The target is 2-keto-4-pentenoate hydratase from Oxalobacteraceae: MTASTSPQQELAALLSKAYGDRIALECIPAELEPGSSEQAYQVQSAMLAYRQARIGGWKVGARSADGPVQGAPLPAERIYSATSVIERGDYPVLGIELEIMFCFDRDIEPGDAPLTPAQVLRNVGAMAASIEIVSSRIGGWPEVPKLLQLADLQNHGALIGGEFIGYDAGFPFTNPVAHLTLGGRDIFNGNGSNPAGDPRRLLTWLVQHCSAQGIAIPRGTVITTGSYTGMHFPDEPGLVIGQIAGLPPIHFELA

The starting binder is a nanobody, numbered sequentially along its chain: EVKLVESGGGLVQPGGSLRLSCAASGSITFILDMGWYRQTPGKQRDLVADIGNGGGIDYGDSVKGRFTISRDNTKNTVYLQMNSLKPEDTAVYYCYGLYSPLSQYWGQGTQVTVSS

Here is the predicted structure of the unmutated complex.
Amino acid sequence: MTASTSPQQELAALLSKAYGDRIALECIPAELEPGSSEQAYQVQSAMLAYRQARIGGWKVGARSADGPVQGAPLPAERIYSATSVIERGDYPVLGIELEIMFCFDRDIEPGDAPLTPAQVLRNVGAMAASIEIVSSRIGGWPEVPKLLQLADLQNHGALIGGEFIGYDAGFPFTNPVAHLTLGGRDIFNGNGSNPAGDPRRLLTWLVQHCSAQGIAIPRGTVITTGSYTGMHFPDEPGLVIGQIAGLPPIHFELA
Amino acid sequence: EVKLVESGGGLVQPGGSLRLSCAASGSITFILDMGWYRQTPGKQRDLVADIGNGGGIDYGDSVKGRFTISRDNTKNTVYLQMNSLKPEDTAVYYCYGLYSPLSQYWGQGTQVTVSS
């Protein structure tokens, strides 16, 4: 690392090493904290570049139905199929969230004219249940500045993808019935609620975000769109099973 | 296990037509994207055409206007109608299927030869 690198490049290098080493950094020098969302997104891009990682997916979310949207790229190496084993010791913090993921069946290239929400949805070819493993490369989480969390791939640890079905525009995206268990014990059982409201609105934001950054979204890239069940922190190993009614169930072993 | 089986290749004169088909079989219930790539010796596979589950289509530049792809989602079968064939269309044509993230399937290939 040269002495002339930008703060965003320096932060990306620190977070990239912590990501690979599976650790949380004790502190981040204040001069490296992003001052804007734009700077945080630059850190995300630099992190993937330092790791020479292919983008396999995206996470997107919002804190309210009409609020601002945020996202982060997901390295392909941390996207797993159902039936995988996830080691709790690999993550400084480990939360789980049950979500819906989508993928496009056409490549979305940067620089195209802005797409309407309906046009974006016409490119959606598939949907599935997914489970996000939430983690952090920064010690003291959740008491970490929001722009640092955004730079830290918005706390991405891993994504477990379920079996796809064809996109169903009639699916009850706002409040599907959801069930999440660990070792047979209910963690969540009831009507799910996504803070973004209908999470499909997040797909339009992602297309615009990637276009502005010059990033293509190849078909088959998975896009996970926020929890229906809140975030849960397992304190024991066991089989995790998630089901959103109308989608195939998803499971993995938490060791 | 998913298998893709191509049919319809062969020898045809310049200006002629062929119709390729490819059926997917096995334990699959859904395929996101299906299509055709072609390869000449010593080169990488090039996109000919593909079609998504939702009906979106892409064509390679050299075949646009001459080839038509279609798909029957209920049979997991994709078709390629090739018209106005030229000698440069000679290649092995591979059926391609994308099921889920990181899951790609290829057929064994069928030879198309355009020669007088």

None of these binders has been made or tested; all structures and binding effects are predictions.

## Trial 1

In the binder's CDR1, Asp33 forms salt bridges with the target's Arg106 and Arg219. In CDR2, Gly52 grazes target Asp105 and Arg106, and Gly54 makes a backbone hydrogen bond to Asp105. Would Asp33Ile + Gly52Arg + Gly54Ser be worth keeping?

Yes, predicted binding improves greatly, and this becomes the parent sequence, the base for further swaps. Ile33 packs against Asp105 and Arg219, while Ser54 only brushes Asp105. Arg52 lies against Asp105 and Arg106 and hydrogen-bonds to the Asp105 backbone, despite the positive charges nearby. The added packing may outweigh the lost salt bridges, though no single swap can take the credit.

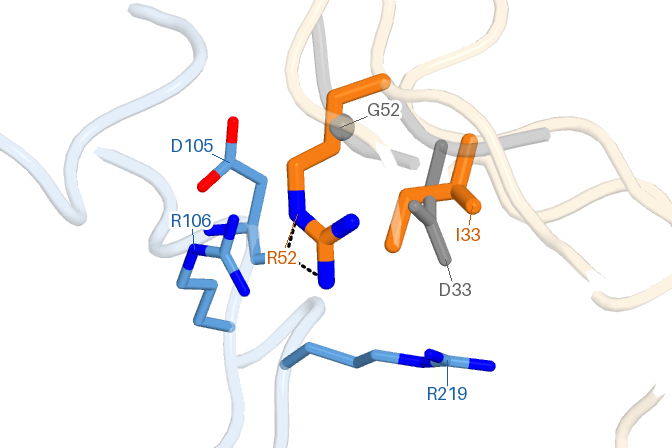
Gly52Arg and Asp33Ile near target Asp105, Arg106 and Arg219, with old side chains gray, new ones orange and target residues blue. The close-ups each come from a single predicted structure, whose polar contacts are dashed; some don't hold up in repeat predictions, and the text doesn't count them.

## Trial 2

Binder Tyr99, in CDR3, makes only glancing contact with target Phe164. Does Tyr99Phe make the nanobody stickier?

No, it is predicted to be about equally sticky, and the parent stays. Phe99 is just as peripheral, suggesting that the tyrosine hydroxyl contributes little.

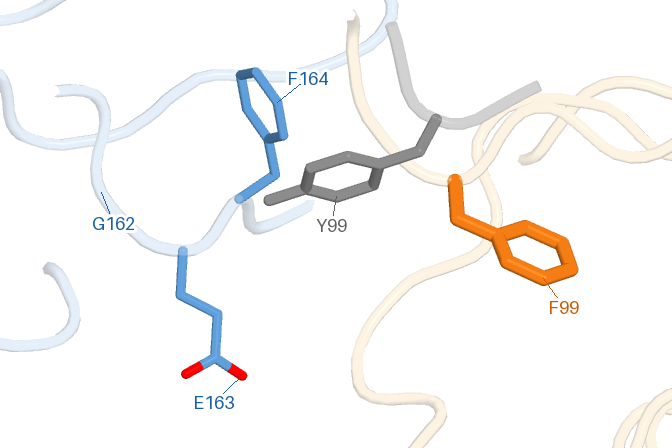
Tyr99Phe beside target Gly162, Glu163 and Phe164.

## Trial 3

Binder Ser54 skims target Asp105, and Leu102 in CDR3 rests on target Ala76 and Ile79. Would you expect Ser54Glu + Leu102Ile to loosen the binder's hold?

Yes, the modelled hold loosens, so both are dropped. Ile102 still finds packing, against target Ile79, Tyr80 and Ser81, but Glu54 brings a negative charge close to Asp105. Repulsion is a plausible cause, though the isoleucine may share the blame.

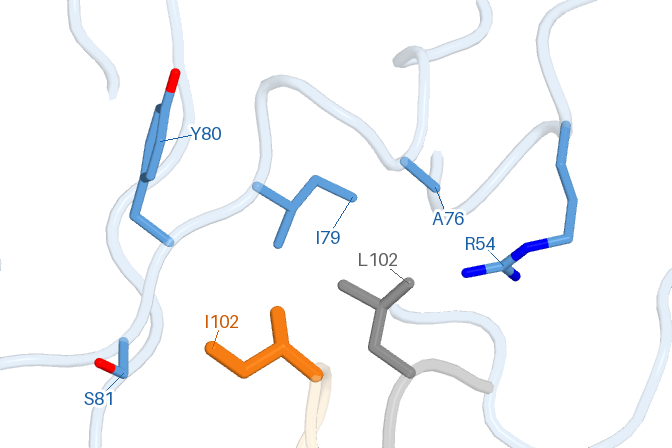
Leu102Ile with target Arg54, Ala76, Ile79, Tyr80 and Ser81.

## Trial 4

In CDR1, binder Phe30 lies against target Ala126, Phe164, Ile165 and Gly166, and Leu32 against Asp105 and Gly125. Pro101 in CDR3 grazes target Gly220. Would you expect Phe30Leu + Leu32Ile + Pro101Gly to destabilise the complex?

Yes, it is predicted to be far less stable, and the parent stays. No reliable binding arrangement emerges, so there are no new contacts to read. Reshaping the CDR1 side chains while making CDR3 more flexible may remove too much support.

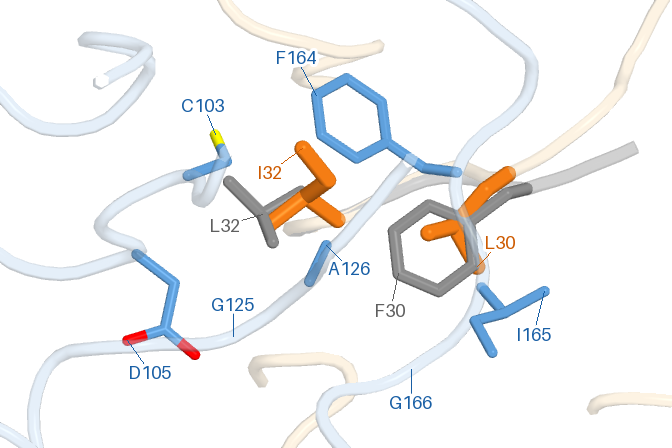
Phe30Leu and Leu32Ile, with target Asp105, Gly125, Ala126 and Phe164 to Gly166.

## Trial 5

Binder Arg52 packs against target Asp105 and Arg106 and hydrogen-bonds to the Asp105 backbone, with the like charges of Arg106 and Arg219 close by. What is the expected binding outcome of Arg52Asp?

Probably greatly diminished binding, so arginine stays. The model cannot place this binder with confidence. Aspartate might seem to suit the target's arginines, but it is short, cannot donate that hydrogen bond and may repel Asp105.

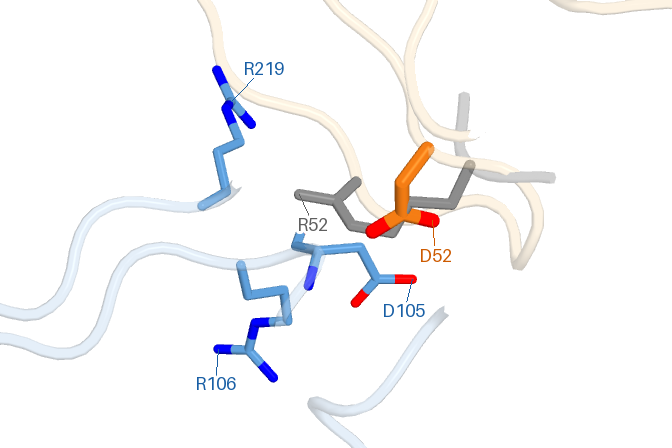
Arg52Asp with target Asp105, Arg106 and Arg219.

## Trial 6

Binder Ser100, in CDR3, has no lasting contact with the target. If Ser100Pro were adopted, would it be worth keeping?

Yes, computed binding improves, and the swap joins the parent sequence. Pro100 packs against target Cys103 and Phe164, while binder Leu102 shifts from target Ile79 to Gly220. The ring probably supplies nonpolar surface for this patch and may also steady the loop.

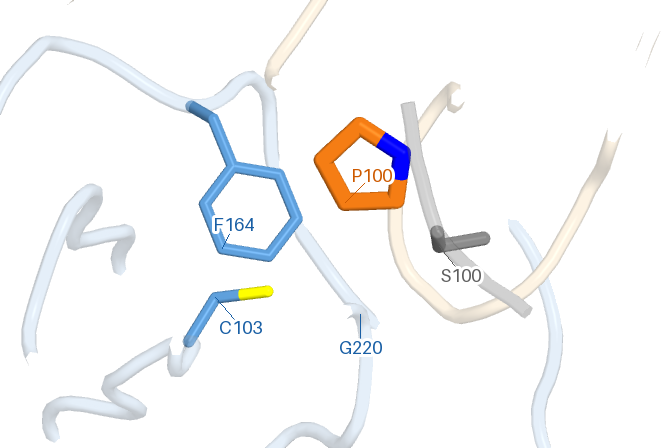
Ser100Pro near target Cys103, Phe164 and Gly220.

## Trial 7

Binder Thr29 in CDR1 rests on target Glu163, Leu32 on Asp105 and Gly125, and Tyr96 at the base of CDR3 brushes Arg219. Does Thr29Ser + Leu32Ile + Tyr96Ile make the binder stickier?

No, it is predicted to be less sticky, and all are discarded. Ile32 keeps leucine's contacts and adds target Cys103, but Ser29 hardly reaches Glu163 and Ile96 loses touch with the target. Binder Tyr37 also loses a hydrogen bond to Arg219. Weaker support around that arginine may matter, but the swaps cannot be separated.

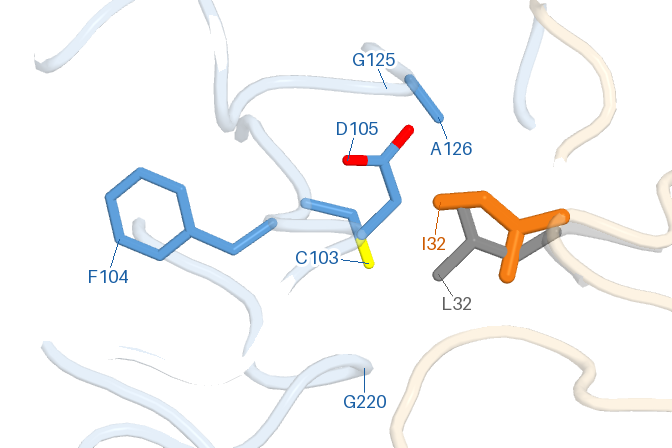
Leu32Ile among target Cys103, Asp105 and Gly125.

## Trial 8

Binder Phe30 spans target Ala126 and Phe164 to Gly166, while Ser54 sits at the edge of Asp105. Would you expect Phe30Leu + Ser54Asp to loosen the hold?

Yes, the predicted hold loosens greatly, and the parent stays. Leu30 reaches only Phe164 and Ile165, and Asp54 puts its negative charge near Asp105. Both lost packing and repulsion could contribute, and each echoes an earlier setback with leucine at 30 or an acid at 54.

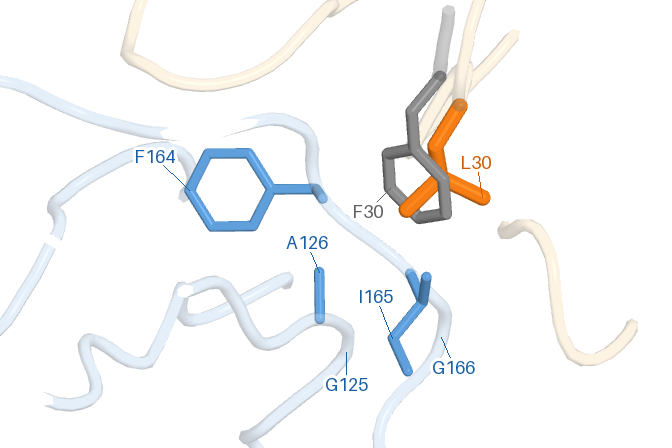
Phe30Leu with target Gly125, Ala126 and Phe164 to Gly166.

## Trial 9

Binder Leu98, in CDR3, leans on target Arg219. Would you expect Leu98Ser to destabilise the complex?

Yes, the modelled complex is strongly destabilised, so leucine stays. Ser98 makes no consistent contact with the target. Arginine offers a hydrocarbon stem and a flat face as well as a charge, and covering it with a nonpolar side chain appears important here.

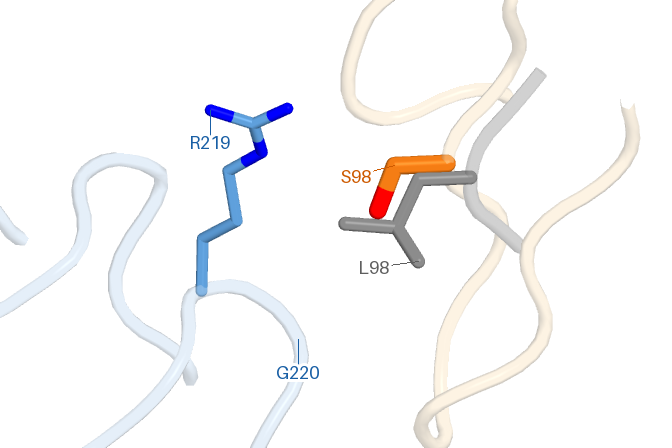
Leu98Ser beside target Arg219 and Gly220.

## Trial 10

Binder Thr29 touches target Glu163, and Pro101 now packs against target Val222. What is the expected binding outcome of Thr29Gly + Pro101Val?

Probably improved binding, and both swaps enter the parent sequence. Gly29 gives up its contact, but Val101 nestles against target Gly56, Ile79 and Val222 and forms a backbone-to-backbone hydrogen bond with Gly220. Binder Leu102 also gains target Pro218. Valine offers branched nonpolar bulk and a backbone NH that proline lacks, which could explain the gain, though the glycine may help too.

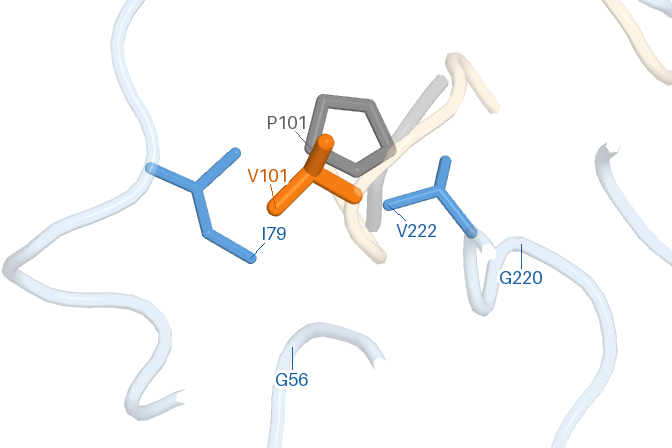
Pro101Val with target Gly56, Ile79, Gly220 and Val222.

## Trial 11

Binder Phe30 still covers target Ala126 and Phe164 to Gly166. Arg52 packs against Asp105 and Arg106, now holding Asp105 by a salt bridge as well as a hydrogen bond. Would Phe30Tyr + Arg52Phe be worth keeping?

No, predicted binding declines, and the parent stays. Tyr30 retains the ring's packing and adds a hydrogen bond to the backbone of target Gly125. Phe52 keeps the packing but neither polar link to Asp105. That loss seems the likelier cause, although tyrosine is not tested alone.

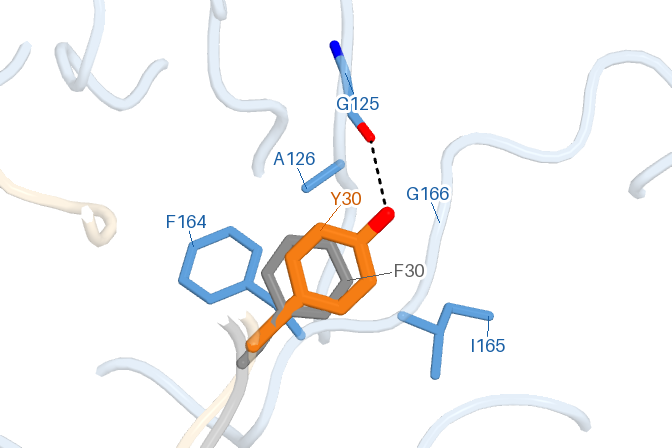
Phe30Tyr with target Gly125, Ala126 and Phe164 to Gly166.

## Trial 12

Binder Tyr96 and Tyr99 lightly touch target Arg219 and Gly220 respectively, while Pro100 sits against Cys103 and Phe164. Does Tyr96Trp + Tyr99Phe + Pro100Arg make the binder stickier?

No, the model finds it less sticky, and none is kept. Trp96 packs against Arg219, but Phe99 and Arg100 only skim Phe164. Binder Leu32 loses Cys103, and Arg52 loses its polar links to Asp105. Since Tyr99Phe was neutral earlier and proline helped, removing Pro100 is the leading suspect.

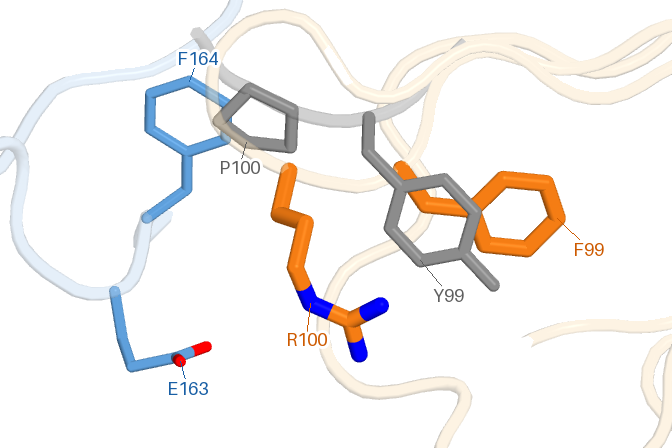
Pro100Arg and Tyr99Phe near target Glu163 and Phe164, with the old binder laid onto the new pose.

## Trial 13

Binder Ile33 rests against target Arg219, while binder Ser103 in CDR3 makes no regular contact. Would you expect Ile33Val + Ser103Leu to loosen the hold?

No, the computed hold is about the same, and the parent stays. Val33 still meets Arg219, so a smaller nonpolar residue seems adequate, and Leu103 finds no partner. Binder Arg52 loses its polar links to target Asp105 without an evident cost, which the contacts do not explain.

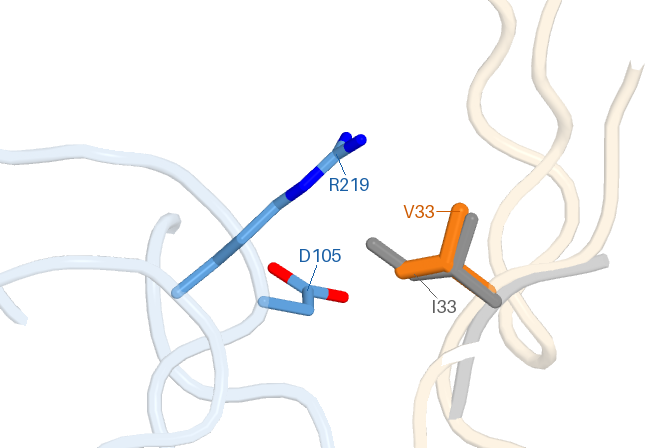
Ile33Val near target Asp105 and Arg219.

## Trial 14

Binder Ser54 grazes target Asp105, Tyr99 grazes Gly220, and Gln104 at the end of CDR3 has no steady partner. Would you expect Ser54Gly + Tyr99Lys + Gln104Glu to destabilise the complex?

No, predicted stability barely changes, and the parent stays. None of the new residues engages the target, suggesting that these positions carry little of the interface. Binder Val101 loses its hydrogen bond with Gly220, so that bond may not be essential.

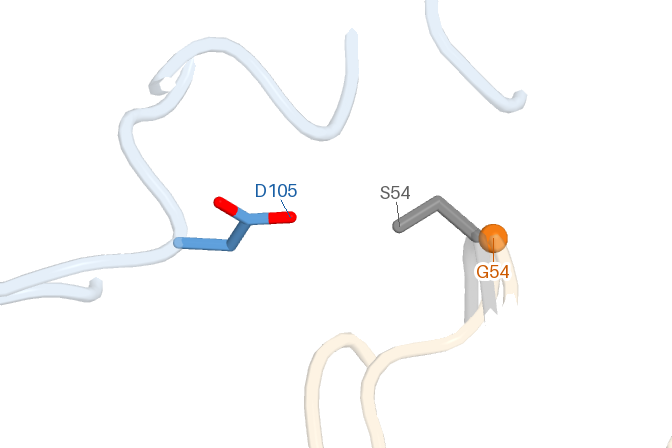
Ser54Gly beside target Asp105.

## Trial 15

Binder Leu32 fits against target Cys103, Asp105 and Gly125, and Asp50 in CDR2 forms a salt bridge with target Arg219. What is the expected binding outcome of Leu32Gly + Asp50Gly?

Probably much weaker binding, so both are dropped. The prediction yields no dependable arrangement of the complex. Glycine can supply neither the packing nor the charge, and either loss could be responsible.

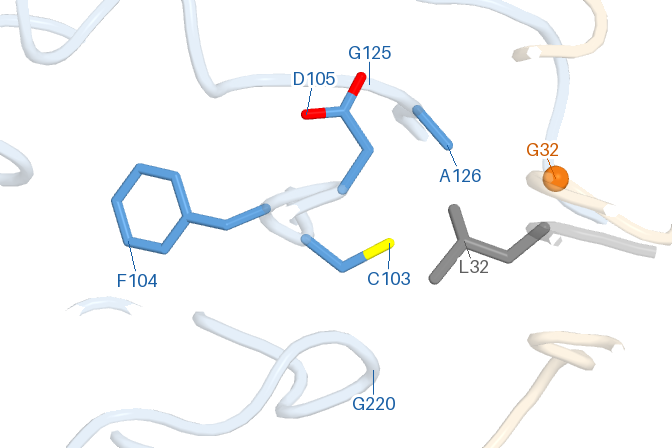
Leu32Gly with target Cys103, Asp105 and Gly125.

## Trial 16

Binder Leu32 contacts target Cys103, Asp105 and Gly125, Leu98 covers Arg219, and Pro100 meets Cys103 and Phe164. If Leu32His + Leu98Glu + Pro100Ile were adopted, would it be worth keeping?

No, modelled binding declines sharply, and the parent stays. Ile100 keeps proline's contacts and adds Gly220, but His32 leaves leucine's site for Arg219. Glu98 gains a salt bridge to Arg219, while binder Asp50 and Arg52 lose theirs. The new charge pair may merely replace an old one, while polar residues fit poorly where the leucines sat.

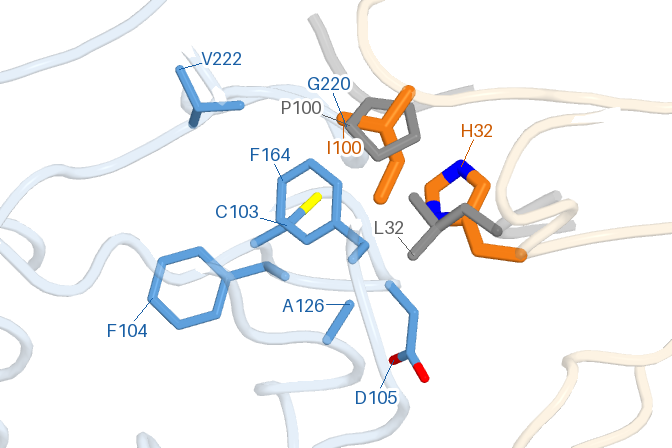
Leu32His and Pro100Ile with target Cys103, Asp105, Phe164 and Gly220.

## Trial 17

Binder Leu102 packs against target Arg54, Pro218 and Gly220, and its backbone hydrogen-bonds to that of Gly220. Does Leu102Glu make the binder stickier?

No, it is predicted to be about equally sticky, so leucine stays. Glu102 keeps the backbone bond and the Pro218 contact and forms a salt bridge with Arg54. The new charge pair probably just offsets the lost packing.

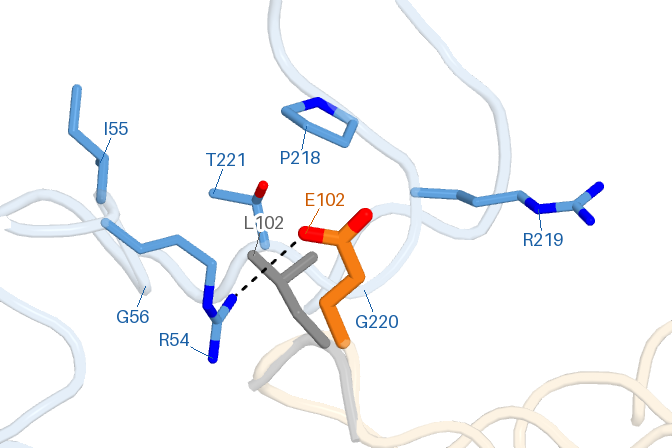
Leu102Glu with target Arg54, Pro218 and Gly220.

## What the predictions favor

The best design carries Thr29Gly + Asp33Ile + Gly52Arg + Gly54Ser + Ser100Pro + Pro101Val. It has a confidently modelled interface and is predicted to bind far better than the start.

Its sequence is: EVKLVESGGGLVQPGGSLRLSCAASGSIGFILIMGWYRQTPGKQRDLVADIRNSGGIDYGDSVKGRFTISRDNTKNTVYLQMNSLKPEDTAVYYCYGLYPVLSQYWGQGTQVTVSS

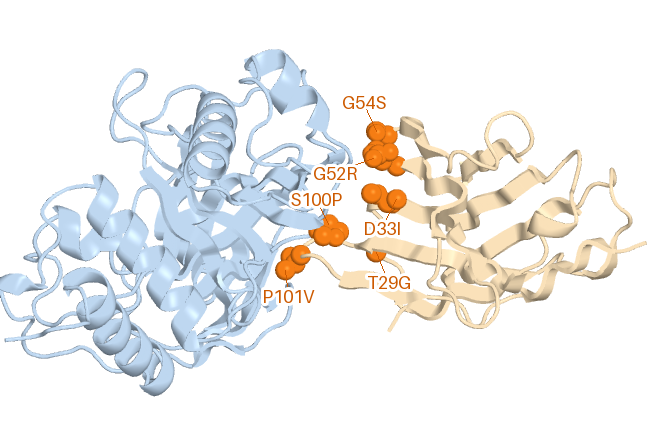
The final complex, with the target pale blue, the binder pale orange and side chains that differ from the start as orange spheres.

The predictions favor nonpolar packing supported by well-placed charges. In CDR1, that means an aromatic ring at binder position 30 for target Ala126 and Phe164 to Gly166, and leucine at 32 for Cys103, Asp105 and Gly125. In CDR3, it means proline at 100 for target Cys103 and Phe164, and valine at 101 for Gly56, Ile79 and Val222.

Target Arg219 appears best served by binder Leu98 and isoleucine or valine at 33, with Asp50 supplying a countercharge. Target Asp105 is matched by arginine at binder position 52. Binder position 102 accepts leucine or glutamate, and 99, 103 and 104 look tolerant.

The clearest things to avoid are aspartate at binder position 52 and serine at 98, each costly alone. With less certainty, because they come in combinations, the predictions also disfavor acids at 54, leucine at 30, replacing Leu32, arginine at 100 and removing Asp50.